Editing a minibinder against a bacterial PqqD family protein

The target is a bacterial protein of the PqqD family, and the sequence used here may be a single domain of it. The binding site spans several strands, the neighbouring helices and the loops between them. The binder is a minibinder of 72 residues.

Target sequence: MTPTLNHRPVRATTVTTSMVGEEAVLLQPDHGQIKVLNDVGARVWQLADGTRTVRSIVAEICLEYEVEQERAEADTLAFIADLEAKSLLMLEPSAHPGEAASGDP

Starting binder sequence: MSEEEKLEELAKKENEELAKEVKEETGGEVFPVEPILFNIKGSEITLLVVVAYKKDGKFYIVVDGKYKLIKQ

The predicted pose of the binder on its target:
Amino acid sequence: MTPTLNHRPVRATTVTTSMVGEEAVLLQPDHGQIKVLNDVGARVWQLADGTRTVRSIVAEICLEYEVEQERAEADTLAFIADLEAKSLLMLEPSAHPGEAASGDP
Amino acid sequence: MSEEEKLEELAKKENEELAKEVKEETGGEVFPVEPILFNIKGSEITLLVVVAYKKDGKFYIVVDGKYKLIKQ
Repeated sequence: MTPTLNHRPVRATTVTTSMVGEEAVLLQPDHGQIKVLNDVGARVWQLADGTRTVRSIVAEICLEYEVEQERAEADTLAFIADLEAKSLLMLEPSAHPGEAASGDP
Repeated sequence: MSEEEKLEELAKKENEELAKEVKEETGGEVFPVEPILFNIKGSEITLLVVVAYKKDGKFYIVVDGKYKLIKQ
């Protein structure tokens, strides 16, 4: 699936997360290996709780890191696509009224 | 080879060695690591030397070290 800024990523319920410092260790019992996310990746992972669009996640990343918005959009979309391809998260369309209100400054 | 690629190869080698040790010591089903990095300016490139194993229906995580490089 190709994520868009309007999708709402949500972590798959089959994935167990353990935080090791600022990194996240992700366990998928059916996949034969664990996944480890670095600090920024772990932050995006935590924000992917189904209540935020990709656009909203990018806004949080831009607040926390020295990165231009257009680059953050591209990098976040690519990272989310990789996680979705690995069955670590799912993408929901953004038709939720509360999400629209929070994503429009 | 980039510095990031060198760290990835080092961590992969050490994770494979840790996986062998844990399998020999515990007899458990070992899950080696795949790093997934979100690399932007100011982020850390962090690679854990880590495995998970399953034994008697329980999961355990063994952490042996970290390698960090700040993204320029």

All structures and outcomes here are computed, and none has been checked by experiment. Each variant is built from the working design, the best one so far, and is compared with it. Edits always refer to binder residues.

1. What does E34→L, in the binder's second strand, do to the design? The variant ranks about the same and is not kept. The glutamate forms salt bridges with target K35 and K86. Leucine gives these up, but it rests against both lysines and target Q33, and it keeps the backbone hydrogen bonds to target I34 and V36. This suggests that the strand pairing matters more here than the charge.

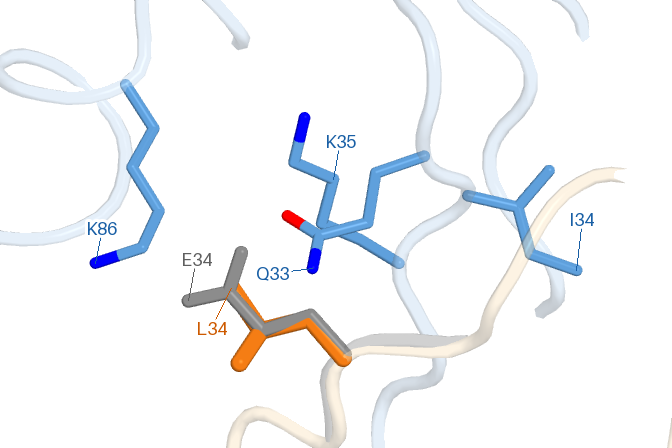
E34→L beside target Q33, I34, K35 and K86, with the old side chain in gray, the new one in orange and target residues in blue. These views use one predicted model apiece and draw its polar contacts as dashes; the text counts only contacts that most of the models share.

2. How does V51→I, in the third strand, compare? It makes no appreciable difference in silico, so valine stays. Valine only grazes target I34, and isoleucine makes no lasting contact. Exchanging similar branched side chains probably matters little at the margin of the interface.

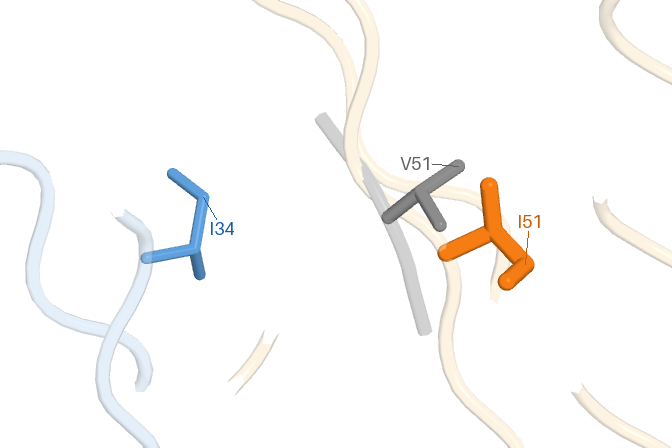
V51→I with target I34.

3. What follows from I36→Q + I40→Y, both in the loop after the second strand? The pair is expected to hurt badly and is dropped. Binder I36 lies against target K35, L37, F79, L83 and K86, while binder I40 meets target V40, Y65 and V67. The variant cannot be placed reliably, so its contacts are unknown. A polar amide and a bulky ring may both fit these largely hydrophobic spots poorly, but their effects cannot be separated.

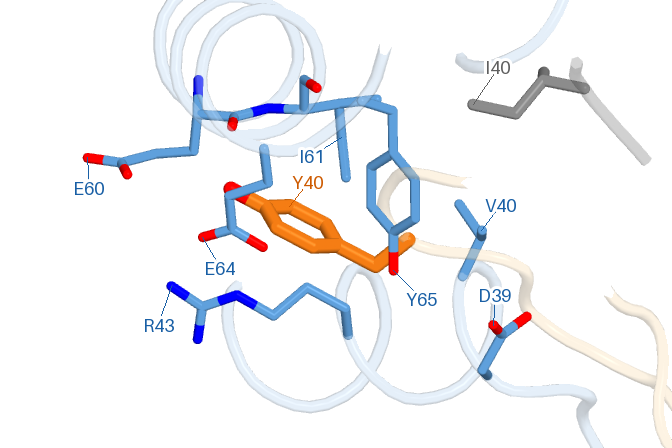
I40→Y, with the variant laid onto the earlier design's pose, near target D39, V40, I61 and Y65.

4. How does P35→L + L37→K + F38→K + I40→W fare? It underperforms in silico and is set aside. In the working design, P35 skims target V36, L37 touches target N38, and I40 sits by target V40 and Y65. Binder F38 nestles among target V40, G41, V44, D75, T76 and F79. No dependable pose emerges for the variant. Replacing that ring with a charged lysine is a plausible cause, though any of the edits could contribute.

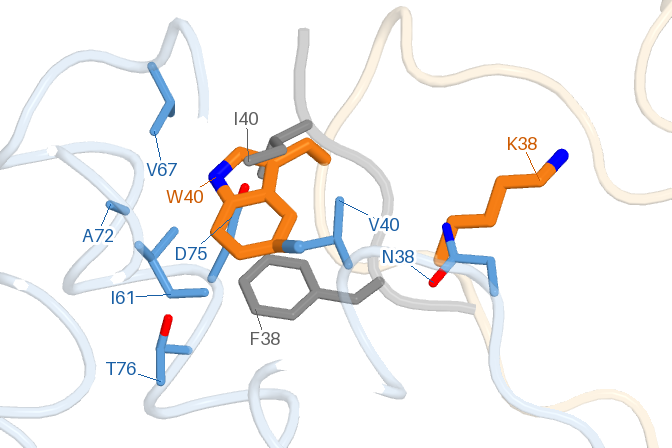
I40→W and F38→K with target N38, V40, V67, D75 and T76.

5. What is the effect of I36→D alone? The variant ranks lower, and isoleucine is retained. The new binding position is too uncertain to show what aspartate touches. Although target K35 and K86 offer positive charge nearby, a carboxylate is probably a poor partner for the nonpolar side chains of target L37, F79 and L83.

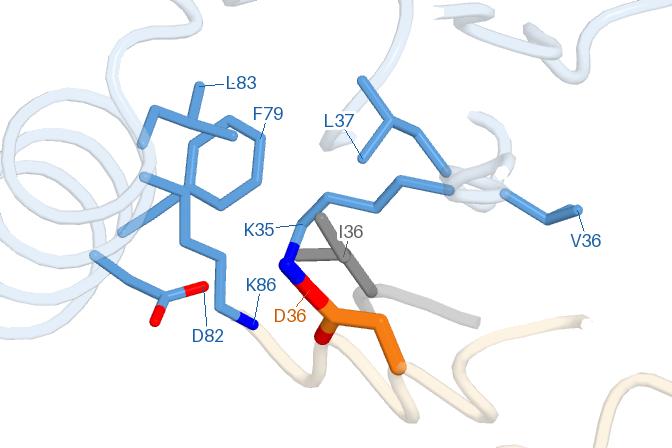
I36→D with target K35, L37, F79, L83 and K86.

6. Where does F31→M + V33→P + E34→D + K54→E rank? It ranks higher and becomes the working design. Methionine keeps the phenylalanine's contacts with target G32 and Q33, and trades target P29 for L27. Proline stays against target I34 but, unlike valine, does not reach target V36. Aspartate preserves the backbone pairing and the salt bridge to target K35, losing the one to K86. Position 54 is away from the target throughout. Proline may steady the strand's shape, but no single edit can be credited.

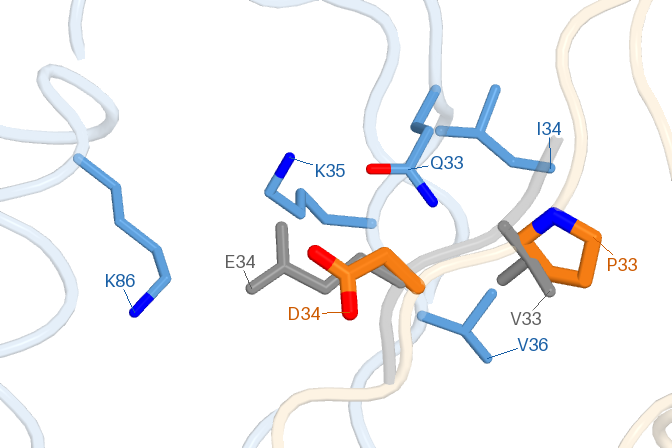
E34→D and V33→P with target Q33, I34, K35, V36 and K86.

7. What happens with F38→V, in the loop? It is expected to reduce affinity sharply, so phenylalanine stays. The ring's broad contact with the target helices shrinks to a brush with target F79, and the backbone hydrogen bond to target N38 disappears. Binder D34 also loses its backbone bond to target V36. New contacts from binder T46 and K68 do not compensate. Valine appears too small to fill the space and hold the loop in place.

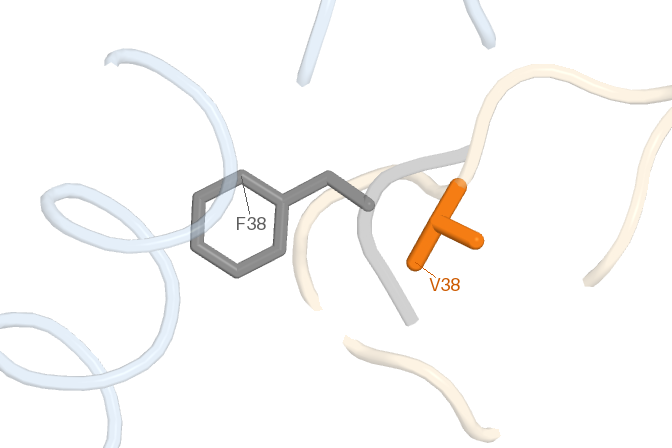
F38→V, with the old binder laid onto the new pose and no target residue close enough to be drawn.

8. How does the design respond to S43→K, farther along that loop? The edit is expected to help and is carried forward. Serine only brushes target N38, D39 and V40, whereas lysine lies against target Y65. Binder F38 loses its contact with target G41. The likely benefit is reach, since lysine's long hydrocarbon stem can cover an aromatic surface that serine cannot.

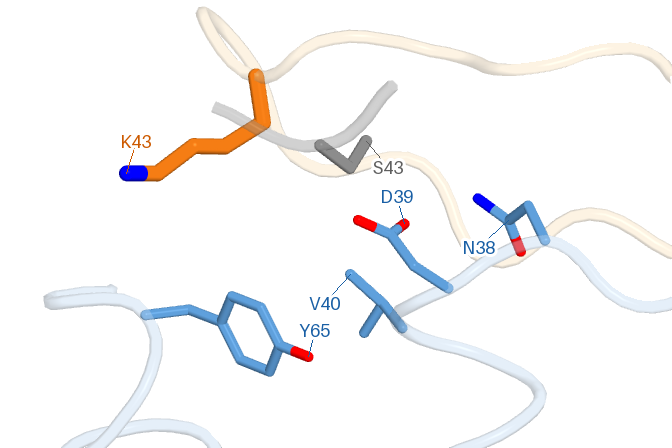
S43→K with target N38, D39, V40 and Y65.

9. What comes of N15→Q + M31→F + D34→E + I36→P? The variant ranks far lower and is discarded, and it has no trustworthy pose. Binder N15 is in the helix, off the interface, and the edits at 31 and 34 restore starting residues. Suspicion therefore falls on position 36, where isoleucine provides hydrophobic contact and backbone bonding to target V36. Proline has no amide hydrogen and restricts the backbone, although this variant does not isolate its effect.

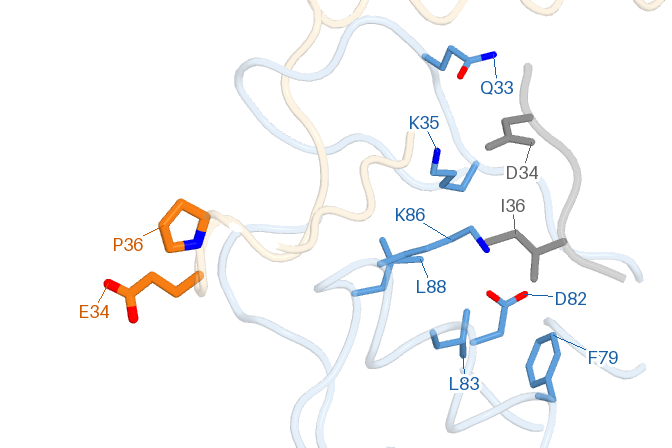
I36→P and D34→E, with the variant laid onto the earlier design's pose, near target Q33, K35, F79, L83 and K86.

10. How does P32→M + N39→L + E44→A + I61→P compare? It underperforms by a wide margin in silico and is not adopted. Binder P32 touches target Q33 and makes a backbone bond to target I34, and binder I61 meets target V25. Binder N39 and E44 have little or no contact. With the variant's placement unresolved, contacts cannot explain the result. Proline may disrupt the fourth strand, or losing P32 may loosen the start of the pairing segment.

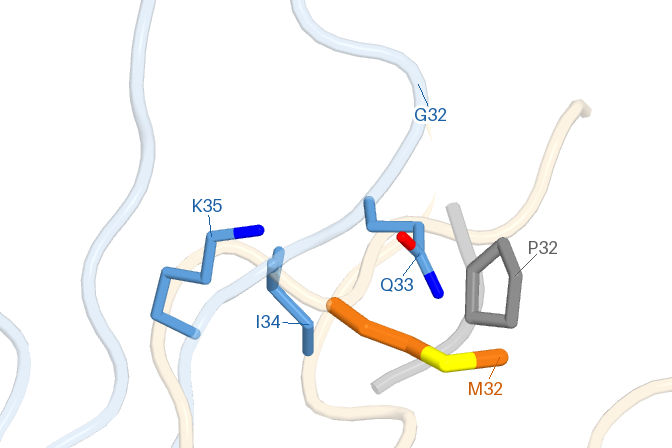
P32→M, with the variant laid onto the earlier design's pose, beside target G32, Q33, I34 and K35.

11. What does I36→Y do on its own? It is expected to hurt severely, and the working design stands. Tyrosine only grazes target K86, giving up isoleucine's hydrophobic contacts and its backbone bond to target V36. Binder D34 loses its own bond to that residue, and binder F38 leaves target V44. The ring seems too large for this spot, and probably displaces the segment around it.

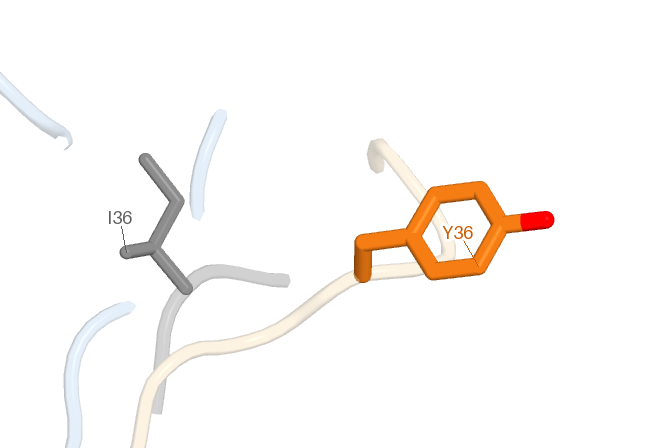
I36→Y, with the old binder laid onto the new pose and no target residue near enough to show.

12. How does P33→Y, in the second strand, turn out? It ranks much lower, so proline remains. Tyrosine contacts target V36 in place of I34. Binder M31, F38 and L48 pick up contacts, while binder D34, I36 and T46 lose theirs with target Q33, K86 and E23, respectively. The bulky ring may shift how the strand sits, though this mix of gains and losses does not clearly explain so large a drop.

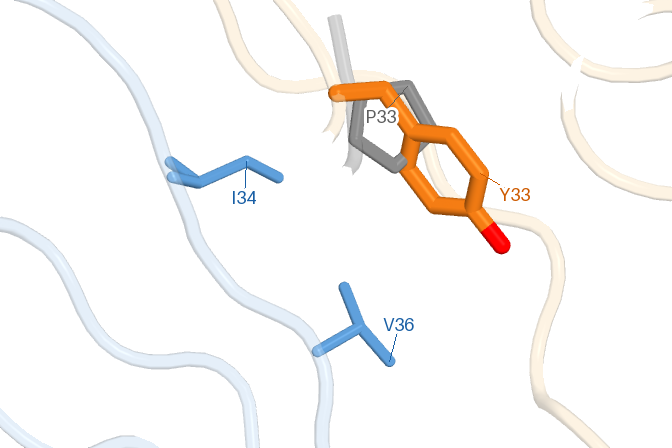
P33→Y with target I34 and V36.

13. What is the outcome of F38→W? A large reduction in affinity is predicted, and the edit is dropped. Tryptophan keeps the backbone hydrogen bond to target N38 but loses the phenylalanine's contacts with target V40, V44, D75, T76 and F79. Binder D34 and I36 also lose their backbone bonds to target V36. Together with the valine result, this points to a space that closely matches phenylalanine in size.

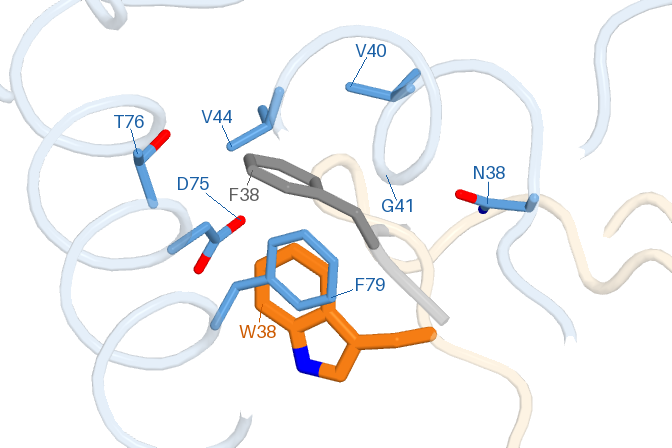
F38→W with target N38, V40, V44, D75, T76 and F79.

14. How does P35→F, in the second strand, perform? It outperforms the working design in silico and takes its place. Proline only skims target V36, while phenylalanine makes firm contact with it. The gain plausibly comes from covering more of that nonpolar side chain, and perhaps from a backbone better suited to a strand.

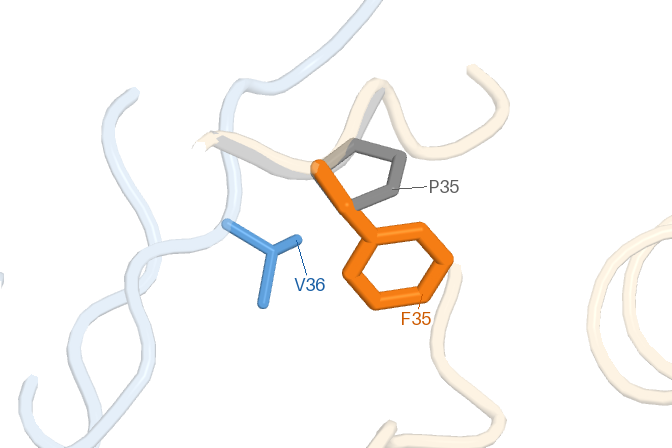
P35→F with target V36.

15. What does L37→E + K43→E + F59→W + I61→V change? The combination is expected to hurt and is left behind. At position 37, contact with target N38 gives way to a faint touch on target F79. Binder K43, which in the working design forms a salt bridge with target D39 and lies against V40 and Y65, loses all of this as glutamate. In the fourth strand, W59 and V61 still meet target L27 and V25, respectively. Charge reversal near target D39 is a reasonable suspect, but it is not tested alone.

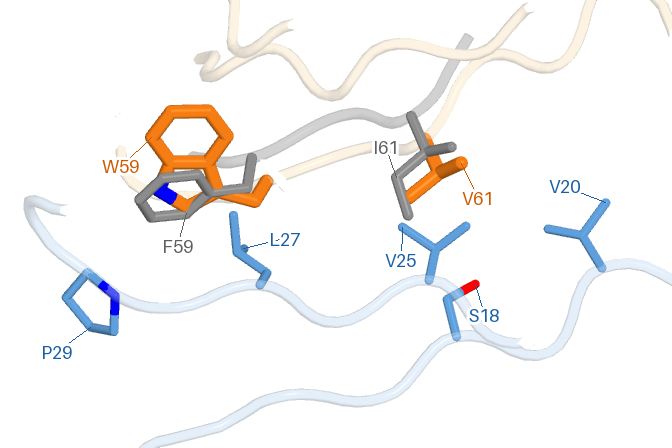
I61→V and F59→W with target V20, V25, L27 and P29.

16. Where does L10→E + I36→V place? It ranks higher, and both edits enter the working design. Position 10, in the helix, touches the target neither before nor after. Valine no longer reaches target L83, but keeps target K35, L37, F79 and K86 and the backbone bond to target V36. Binder P33 gains a backbone hydrogen bond to target Q33. The smaller side chain may let the strand settle more comfortably, although the helix edit could also contribute.

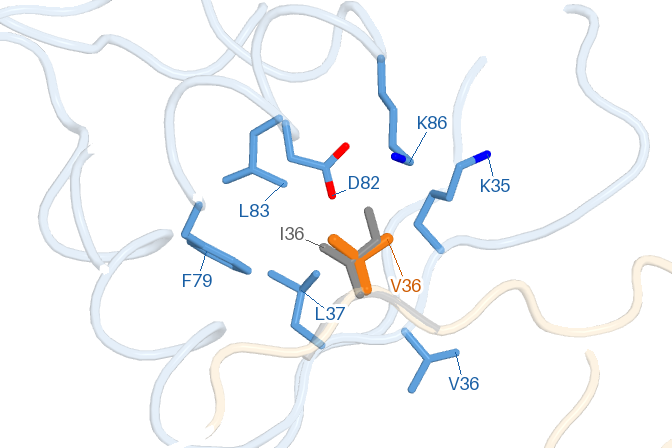
I36→V with target K35, V36, L37, F79, L83 and K86.

17. What results from M31→R + P33→M + F38→W + F59→E? The variant falls far below the working design in silico and is rejected. No reliable complex is predicted, so only the old contacts are known. Binder M31 and F59 both meet target L27, a poor partner for charged replacements, and binder P33 lies against target I34. Tryptophan at 38 already causes a large drop alone and may be enough to explain this one.

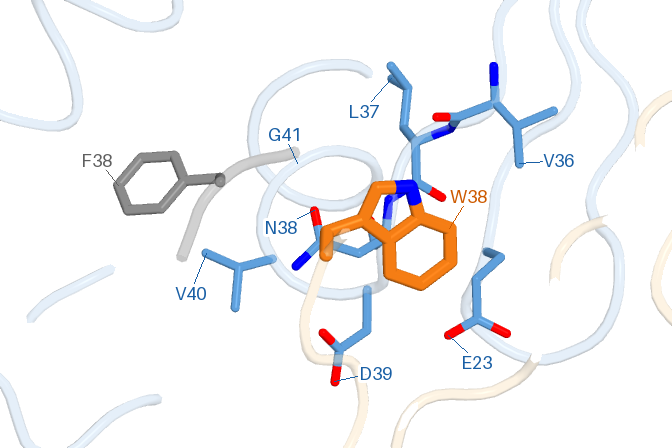
F38→W, with the variant laid onto the earlier design's pose, near target L37, N38, D39, V40 and G41.

18. How does P33→V + V36→I, which restores two starting residues, compare? It is expected to reduce affinity greatly and is not kept. Isoleucine regains target L83. Valine still touches target I34 but lacks the proline's backbone bond to target Q33, and binder D34 loses both its contact with that residue and its salt bridge to target K35. Binder N39 and T46 gain hydrogen bonds. Both restored residues are tolerated in earlier designs, so their effect probably depends on the surrounding sequence, and the contacts explain the drop only partly.

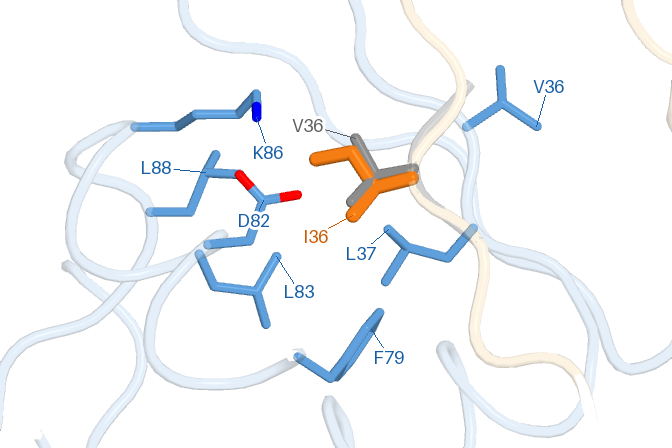
V36→I with target L37, F79, L83 and K86.

19. What is the effect of V30→A, in the first strand? It ranks lower, so valine stays. Valine only brushes target G32, and alanine makes no stable contact. Binder T46 loses target E23, while binder P33 gains target V36 and binder K68 forms hydrogen bonds to target S18 and M19. These shifts offer no clear explanation. Alanine favors strands less than valine does and may weaken the binder's own sheet.

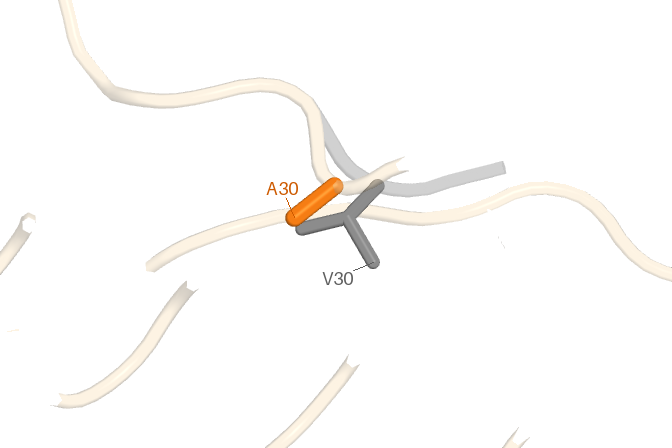
V30→A, with no target residue close enough to be drawn.

The best design overall is variant 16, which ranks far higher than the start and has a confidently predicted interface. It carries L10→E + F31→M + V33→P + E34→D + P35→F + I36→V + S43→K + K54→E.

Final binder sequence: MSEEEKLEEEAKKENEELAKEVKEETGGEVMPPDFVLFNIKGKEITLLVVVAYEKDGKFYIVVDGKYKLIKQ

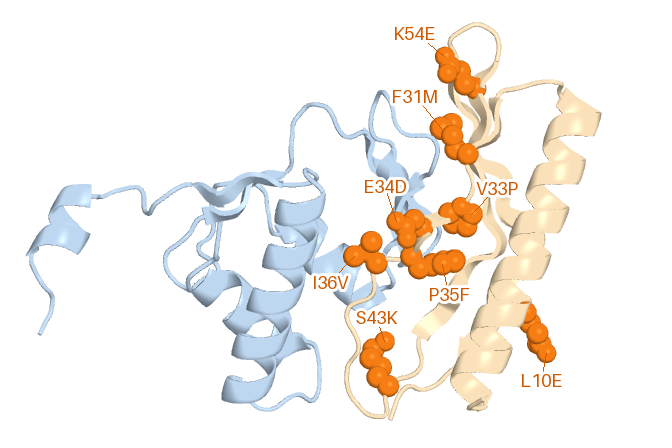
The whole final complex, with the target in pale blue, the binder in pale orange and the side chains that differ from the start as orange spheres.

The predictions favor a binder that pairs its backbone with target I34 and V36, using binder positions 32, 34 and 36. Around that pairing they favor proline at 33, seen only in combination with other edits, and phenylalanine at 35 to cover target V36. Aspartate at 34 forms a salt bridge with target K35, though charge there appears dispensable in the starting design.

The clearest side-chain preferences are in the loop. Position 36 is best served by a compact, branched hydrophobic residue against target L37 and F79, with valine in the best design. Position 38 favors phenylalanine among target V40, V44, T76 and F79. Isoleucine at 40 and lysine at 43 cover target V40 and Y65, and the lysine also pairs with target D39. Nonpolar residues at binder positions 31, 48, 50, 52, 59, 61 and 63 meet target V20, V25, L27 and I34, although their individual roles are untested.

The predictions disfavor aspartate or tyrosine at 36, valine or tryptophan at 38, tyrosine at 33 and alanine at 30. More broadly, they argue against edits that pull the paired backbone away from target V36.